Interviewer: The target is anti-sigma F factor from Sporosarcina: MKNELTLSFLAIEENEALARMAMTCFITPLDPTLEEISEFKTIVSEAVTNAIIHGYECDGKSLVTIHATIEDRLIKMTVKDEGMGIFDVEQAMEPMFTTKPQMERSGMGFTIMESFADCIRVDSTLGAGTIVTFEKNFSPVTEVSRMR

The starting nanobody is: QVQLQESGGGLVQPGGSLRLSCAASGFTFGDYAMSWVRQAPGEGREWVSYISHHGRRTYYADSVKGRFTIARDNVKNTLYLLMDSLKSDDTAVYYCARDKIYIRGRGDLDGIDVWGQGTQVTVSS

Structure prediction before any mutation:
Amino acid sequence: MKNELTLSFLAIEENEALARMAMTCFITPLDPTLEEISEFKTIVSEAVTNAIIHGYECDGKSLVTIHATIEDRLIKMTVKDEGMGIFDVEQAMEPMFTTKPQMERSGMGFTIMESFADCIRVDSTLGAGTIVTFEKNFSPVTEVSRMR
Amino acid sequence: QVQLQESGGGLVQPGGSLRLSCAASGFTFGDYAMSWVRQAPGEGREWVSYISHHGRRTYYADSVKGRFTIARDNVKNTLYLLMDSLKSDDTAVYYCARDKIYIRGRGDLDGIDVWGQGTQVTVSS
Repeated sequence: MKNELTLSFLAIEENEALARMAMTCFITPLDPTLEEISEFKTIVSEAVTNAIIHGYECDGKSLVTIHATIEDRLIKMTVKDEGMGIFDVEQAMEPMFTTKPQMERSGMGFTIMESFADCIRVDSTLGAGTIVTFEKNFSPVTEVSRMR
Repeated sequence: QVQLQESGGGLVQPGGSLRLSCAASGFTFGDYAMSWVRQAPGEGREWVSYISHHGRRTYYADSVKGRFTIARDNVKNTLYLLMDSLKSDDTAVYYCARDKIYIRGRGDLDGIDVWGQGTQVTVSS
């Protein structure tokens, strides 16, 4: 299977749901499990929310762009903003395990996204924006799994 | 001037060990992820290992998992590759590489923007 999608929308909080629903429809032909759908929805939600809120501060005029490809059972999805960028990408992406976790906890959801994606790639430049790329393999459907 | 200088290559017997070092200069070392990449004679470049900016995440190609260890010292601006249980298939030029992309999972060459000159590792009887 091969497919491709580009989607752009304004940086308003309501458009997280739009993006999540559109991308869920995009993966439907892969016949994903309910768990895989839930995981993918979470990845989309957190990535788009980060672009809207942390990239643009909900400015309502800048664009978030999603580009996604499907090849066989692999989706590769990028979420791009041209907003503020990320100063310390590893710190922003890592769960807090230092001596002061309460002061450094992030609401950006990277830990959740990392649990559900096979690979995450972040290309960010302070003042120029961020591109986050996710890769996810959807499991093959087998006759054994269907016989229960 | 941004520079990466590898050292520590050489000739070693199968089952042997080597430690590669890479001295970085001309940039803030801790602001970048780093990789080791190798190129065997007549082959393309193969990603070997990746270490994140602060060293919290490390990844390895399947061909070297369990035998190689990547490490960095951000005070000394030095990247390391500790190679154990070397095989003839490990014979290659090994490059130190600066990576502008933060990666969780399998590494590749897409984010590499600075290359060292390389150091030869030869594993033979």

Designer: Every structure and binding effect here is computed, not measured.

Interviewer: Numbering each chain sequentially, binder I103 grazes target C119, I120 and R121, while binder D108 forms a salt bridge with R121. Does I103R+D108Y, in CDR3, weaken binding?

Designer: Yes, it is predicted to, severely, and no reliable pose emerges. Adding a positive charge and removing a negative one near target R121 may be unfavorable, but either mutation could be responsible.

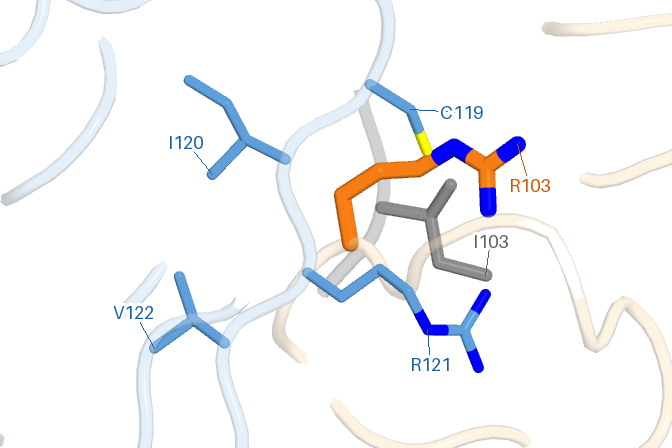
I103R is overlaid on the earlier pose near target C119, I120, R121 and V122, with the old side chain gray, the new one orange and target residues blue. Here and below, any dashes link polar atoms that lie close in one sampled model; a bond that most other predictions lack is treated as absent in the text.

Interviewer: If I103V were made alone, at that same lightly touching position, would the nanobody lose grip?

Designer: Yes, its predicted grip would loosen sharply, leaving its placement uncertain. The isoleucine's faint contacts don't explain so large a loss.

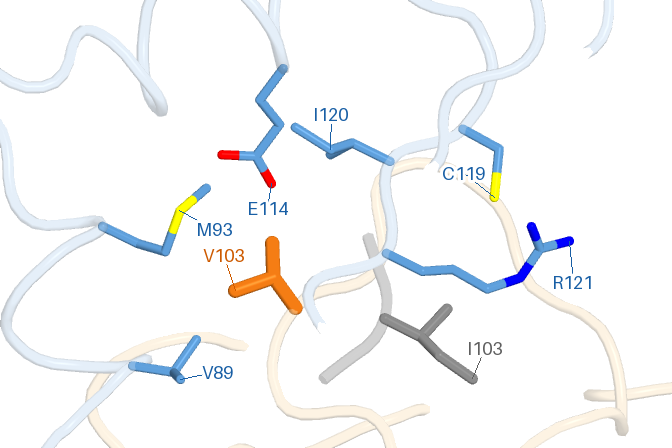
I103V is shown with target residues including C119, I120 and R121.

Interviewer: Nearby, binder G105 brushes target D118 and C119. Is I103Y+G105L a poorer binder than the running best?

Designer: Yes, a far poorer one in the predictions, with no convincing complex. Both mutations add bulk, and losing glycine restricts the backbone, so either might distort the loop.

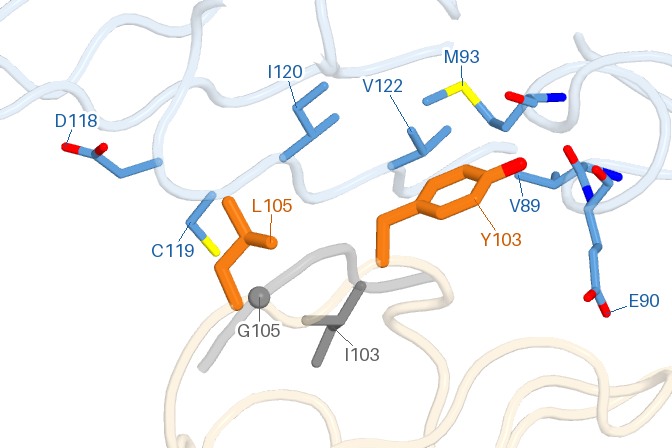
I103Y+G105L is overlaid on the earlier pose, with target residues including D118, C119 and I120.

Interviewer: Binder Y102 rests against target V89, E90 and M93, and its backbone hydrogen-bonds to that of V122. What happens to binding with Y102R?

Designer: It probably deteriorates greatly, and no dependable pose is found. A flexible, charged arginine seems a poor substitute for a ring against this partly hydrophobic helical patch.

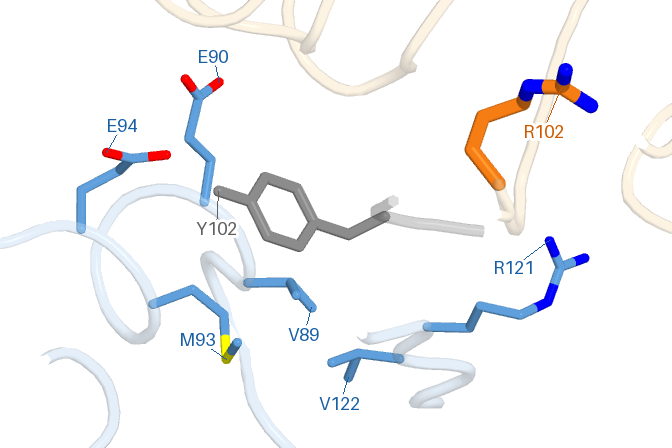
Y102R is overlaid on the earlier pose near target V89, E90, M93 and V122.

Interviewer: Y102V+D108Q replaces both that ring and the acid paired with target R121. Does it weaken binding?

Designer: Yes, computed binding falls steeply, without a clear bound arrangement. Valine may not reach the helix, and glutamine cannot form the salt bridge, but this mutant doesn't separate those effects.

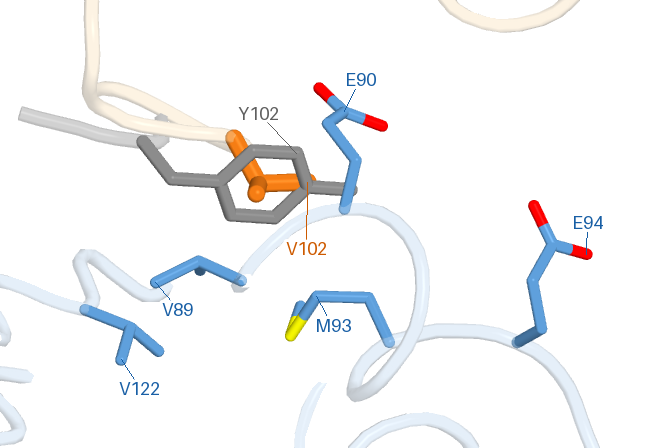
Y102V is shown with target V89, E90, M93, E94 and V122.

Interviewer: Binder I101, also in CDR3, lies against R121 and D123 on a target strand. Would the I101Y mutant lose grip?

Designer: No, its grip is predicted to tighten, and I101Y joins the running best. Tyrosine lies against the same residues, although binder K100 loses its salt bridge to target D123. A broad ring with a polar tip may suit those charged side chains better than isoleucine does.

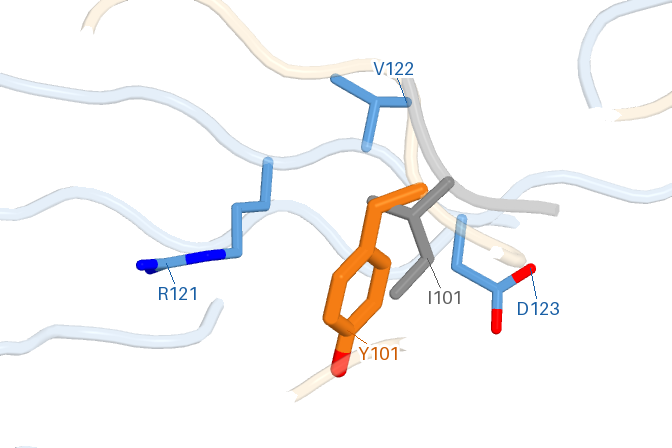
I101Y is shown with target R121, V122 and D123.

Interviewer: In CDR2, S52 hydrogen-bonds to target E90. Is the S52R mutant a poorer binder than the running best?

Designer: Yes, it is expected to be much poorer, and it has no trustworthy pose. Arginine complements glutamate in charge, but there may be no room for it where CDR2 closes around E90.

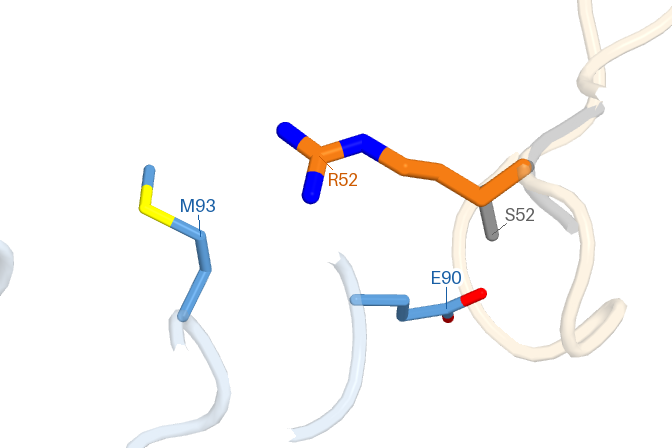
S52R is overlaid on the earlier pose beside target E90 and M93.

Interviewer: D110, in CDR3, only skims target K76 and R121. What happens when the binder carries D110F?

Designer: Binding probably deteriorates badly, with no settled placement. Such light contacts don't account for that, though the acid may help through longer-range attraction to those basic residues or by shaping the loop.

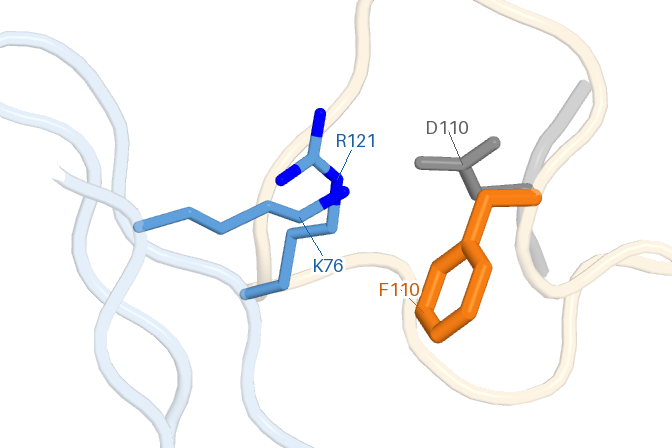
D110F is overlaid on the earlier pose near target K76 and R121.

Interviewer: Binder D108 pairs with target R121 but also sits near the like charge of target E135. Does D108S weaken binding?

Designer: Yes, the predicted loss is large, and the pose becomes unreliable. With D108 changed alone, this suggests that its salt bridge outweighs any repulsion from E135.

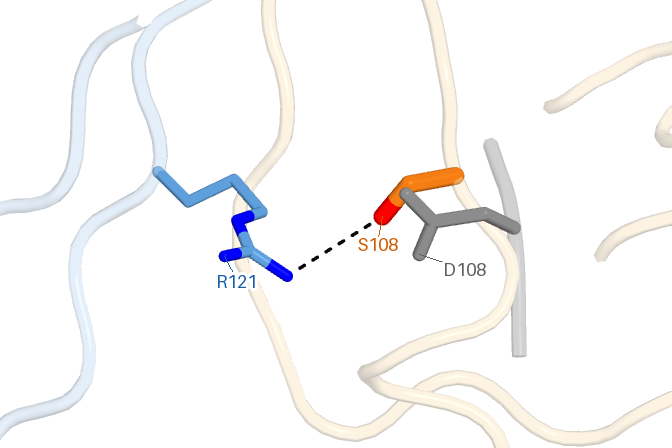
D108S is shown with target R121.

Interviewer: R104, in CDR3, leans on target E114, forms a salt bridge with it, and shares a backbone hydrogen bond with target I120. If R104I were made, would it lose grip?

Designer: No, its modelled grip would tighten greatly, so the running best becomes I101Y+R104I. Isoleucine keeps the backbone bond and nestles against both E114 and I120. That added nonpolar contact may more than repay the loss of the E114 salt bridge and of another between binder R57 and target E94.

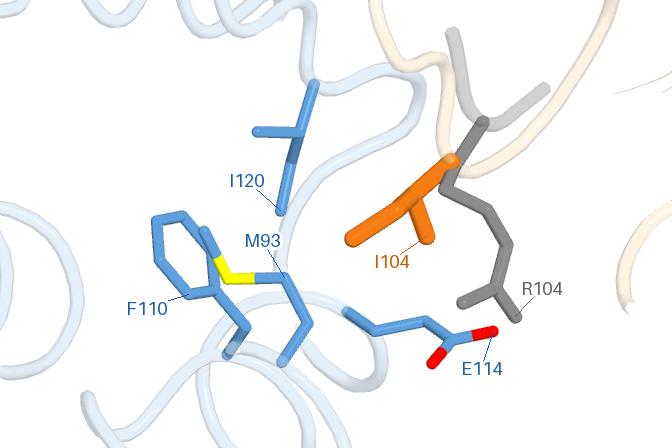
R104I is shown with target M93, F110, E114 and I120.

Interviewer: Binder Y102 now presses against target V122 as well as V89, E90 and M93, keeping its backbone bond. Is Y102W a poorer binder than the running best?

Designer: Yes, far poorer by prediction, with no credible complex. Tryptophan is still aromatic, but its larger ring system may not fit between helix and strand.

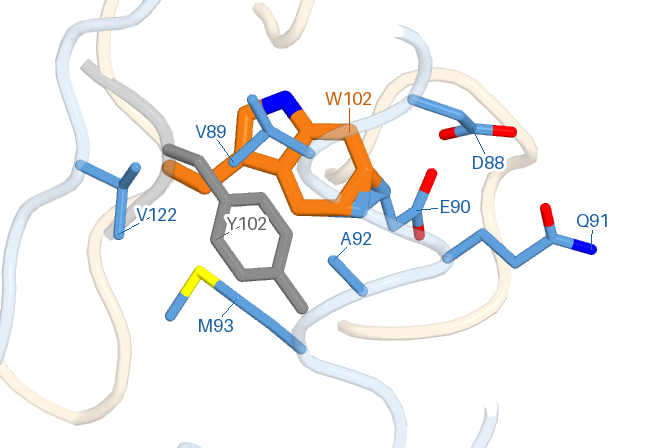
Y102W is shown with target residues including V89, E90, M93 and V122.

Interviewer: What happens with Y102F, which removes only the hydroxyl from the ring touching that patch?

Designer: Binding probably deteriorates sharply, and the pose is again doubtful. That points to a role for the hydroxyl, although the modelled contacts don't reveal it: the hydrogen bond to target V122 uses the backbone.

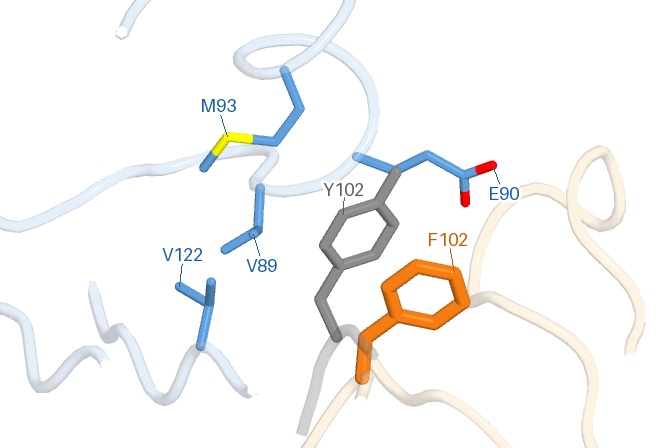
Y102F is overlaid on the earlier pose near target V89, E90, M93 and V122.

Interviewer: Y102A removes that ring altogether. Does it weaken binding?

Designer: Yes, predicted binding drops heavily, and the nanobody can't be placed with confidence. Alanine could still make the backbone bond, but presumably leaves the surface around target V89 and M93 uncovered.

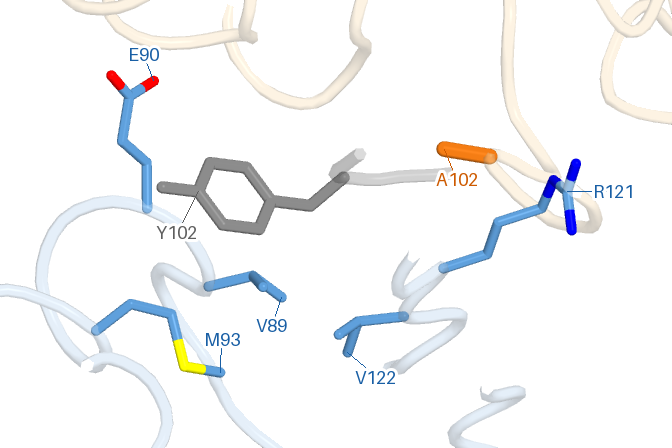
Y102A is overlaid on the earlier pose near target V89, E90, M93, R121 and V122.

Interviewer: Binder I104 sits against target E114 and I120, with a backbone bond to the latter. Would I104A lose grip?

Designer: Yes, its computed grip would loosen drastically, with no well-defined pose. So the benefit of R104I likely depends on isoleucine filling space, beyond simply removing arginine's charge.

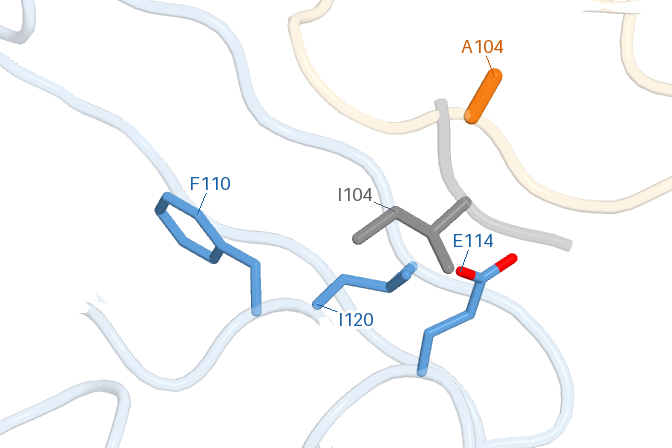
I104A is shown with target F110, E114 and I120.

Interviewer: Binder I103 still grazes target C119, I120 and R121, while G107, further along CDR3, has no lasting target contact. Is I103V+G107P a poorer binder than the running best?

Designer: No, it is predicted to be better, and both mutations are carried forward. V103 touches the same residues lightly, and P107 has no consistent contact. Elsewhere, binder K100 now rests on target D123, and binder R106 gains a backbone hydrogen bond to target R121. Proline may stiffen the loop in a useful shape. However, I103V alone fared badly in the starting design, before I101Y and R104I, and G107P never appears alone, so neither can take the credit.

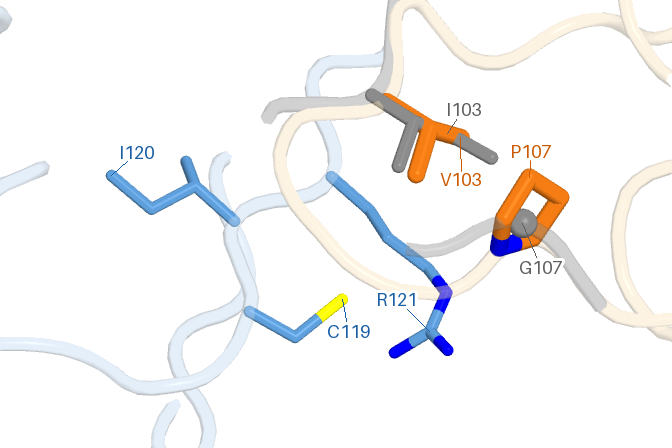
I103V+G107P is shown with target C119, I120 and R121.

Interviewer: In CDR2, H54 lies against target D88 and E90, with a hydrogen bond to D88 and a backbone hydrogen bond to E90. What happens with H54G?

Designer: Binding probably deteriorates, though less than in the other losses. Glycine retains the backbone bond to E90 but gives up the packing and the bond to D88, which likely explains the decline.

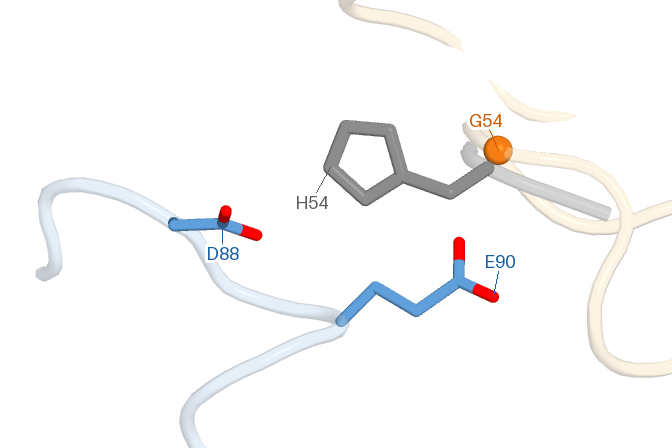
H54G is shown with target D88 and E90.

Interviewer: Which design ranks highest overall?

Designer: I101Y+I103V+R104I+G107P. It is predicted to bind far better than the start, with moderate confidence in its interface.

Its sequence is: QVQLQESGGGLVQPGGSLRLSCAASGFTFGDYAMSWVRQAPGEGREWVSYISHHGRRTYYADSVKGRFTIARDNVKNTLYLLMDSLKSDDTAVYYCARDKYYVIGRPDLDGIDVWGQGTQVTVSS

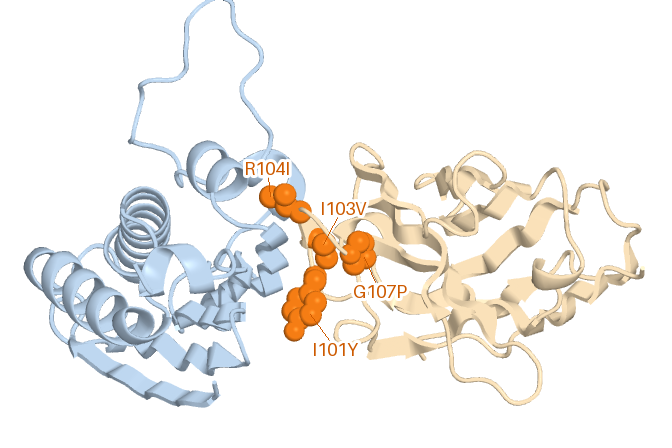
The whole final complex is shown with the target pale blue, the binder pale orange and side chains that differ from the start as orange spheres.

Interviewer: What does this target want from a binder?

Designer: The predictions favor a CDR3 that runs along the target strand, with binder positions 102 and 104 making backbone bonds to target V122 and I120. On the binder, they favor tyrosine at 101 over target R121 and D123, tyrosine specifically at 102 against the helix, isoleucine at 104 beside target E114 and I120, and aspartate at 108 opposite target R121. Binder V103 and P107 are supported only as a pair. In CDR2, the small, polar S52 and the ring of H54 suit the target's acidic E90 and D88.

They argue against replacing binder Y102, even with another aromatic, shrinking I104 or H54, or giving up the acid at 108. S52R and D110F are also disfavored, as is extra bulk at 103 and 105, though that last evidence comes only from combined mutations.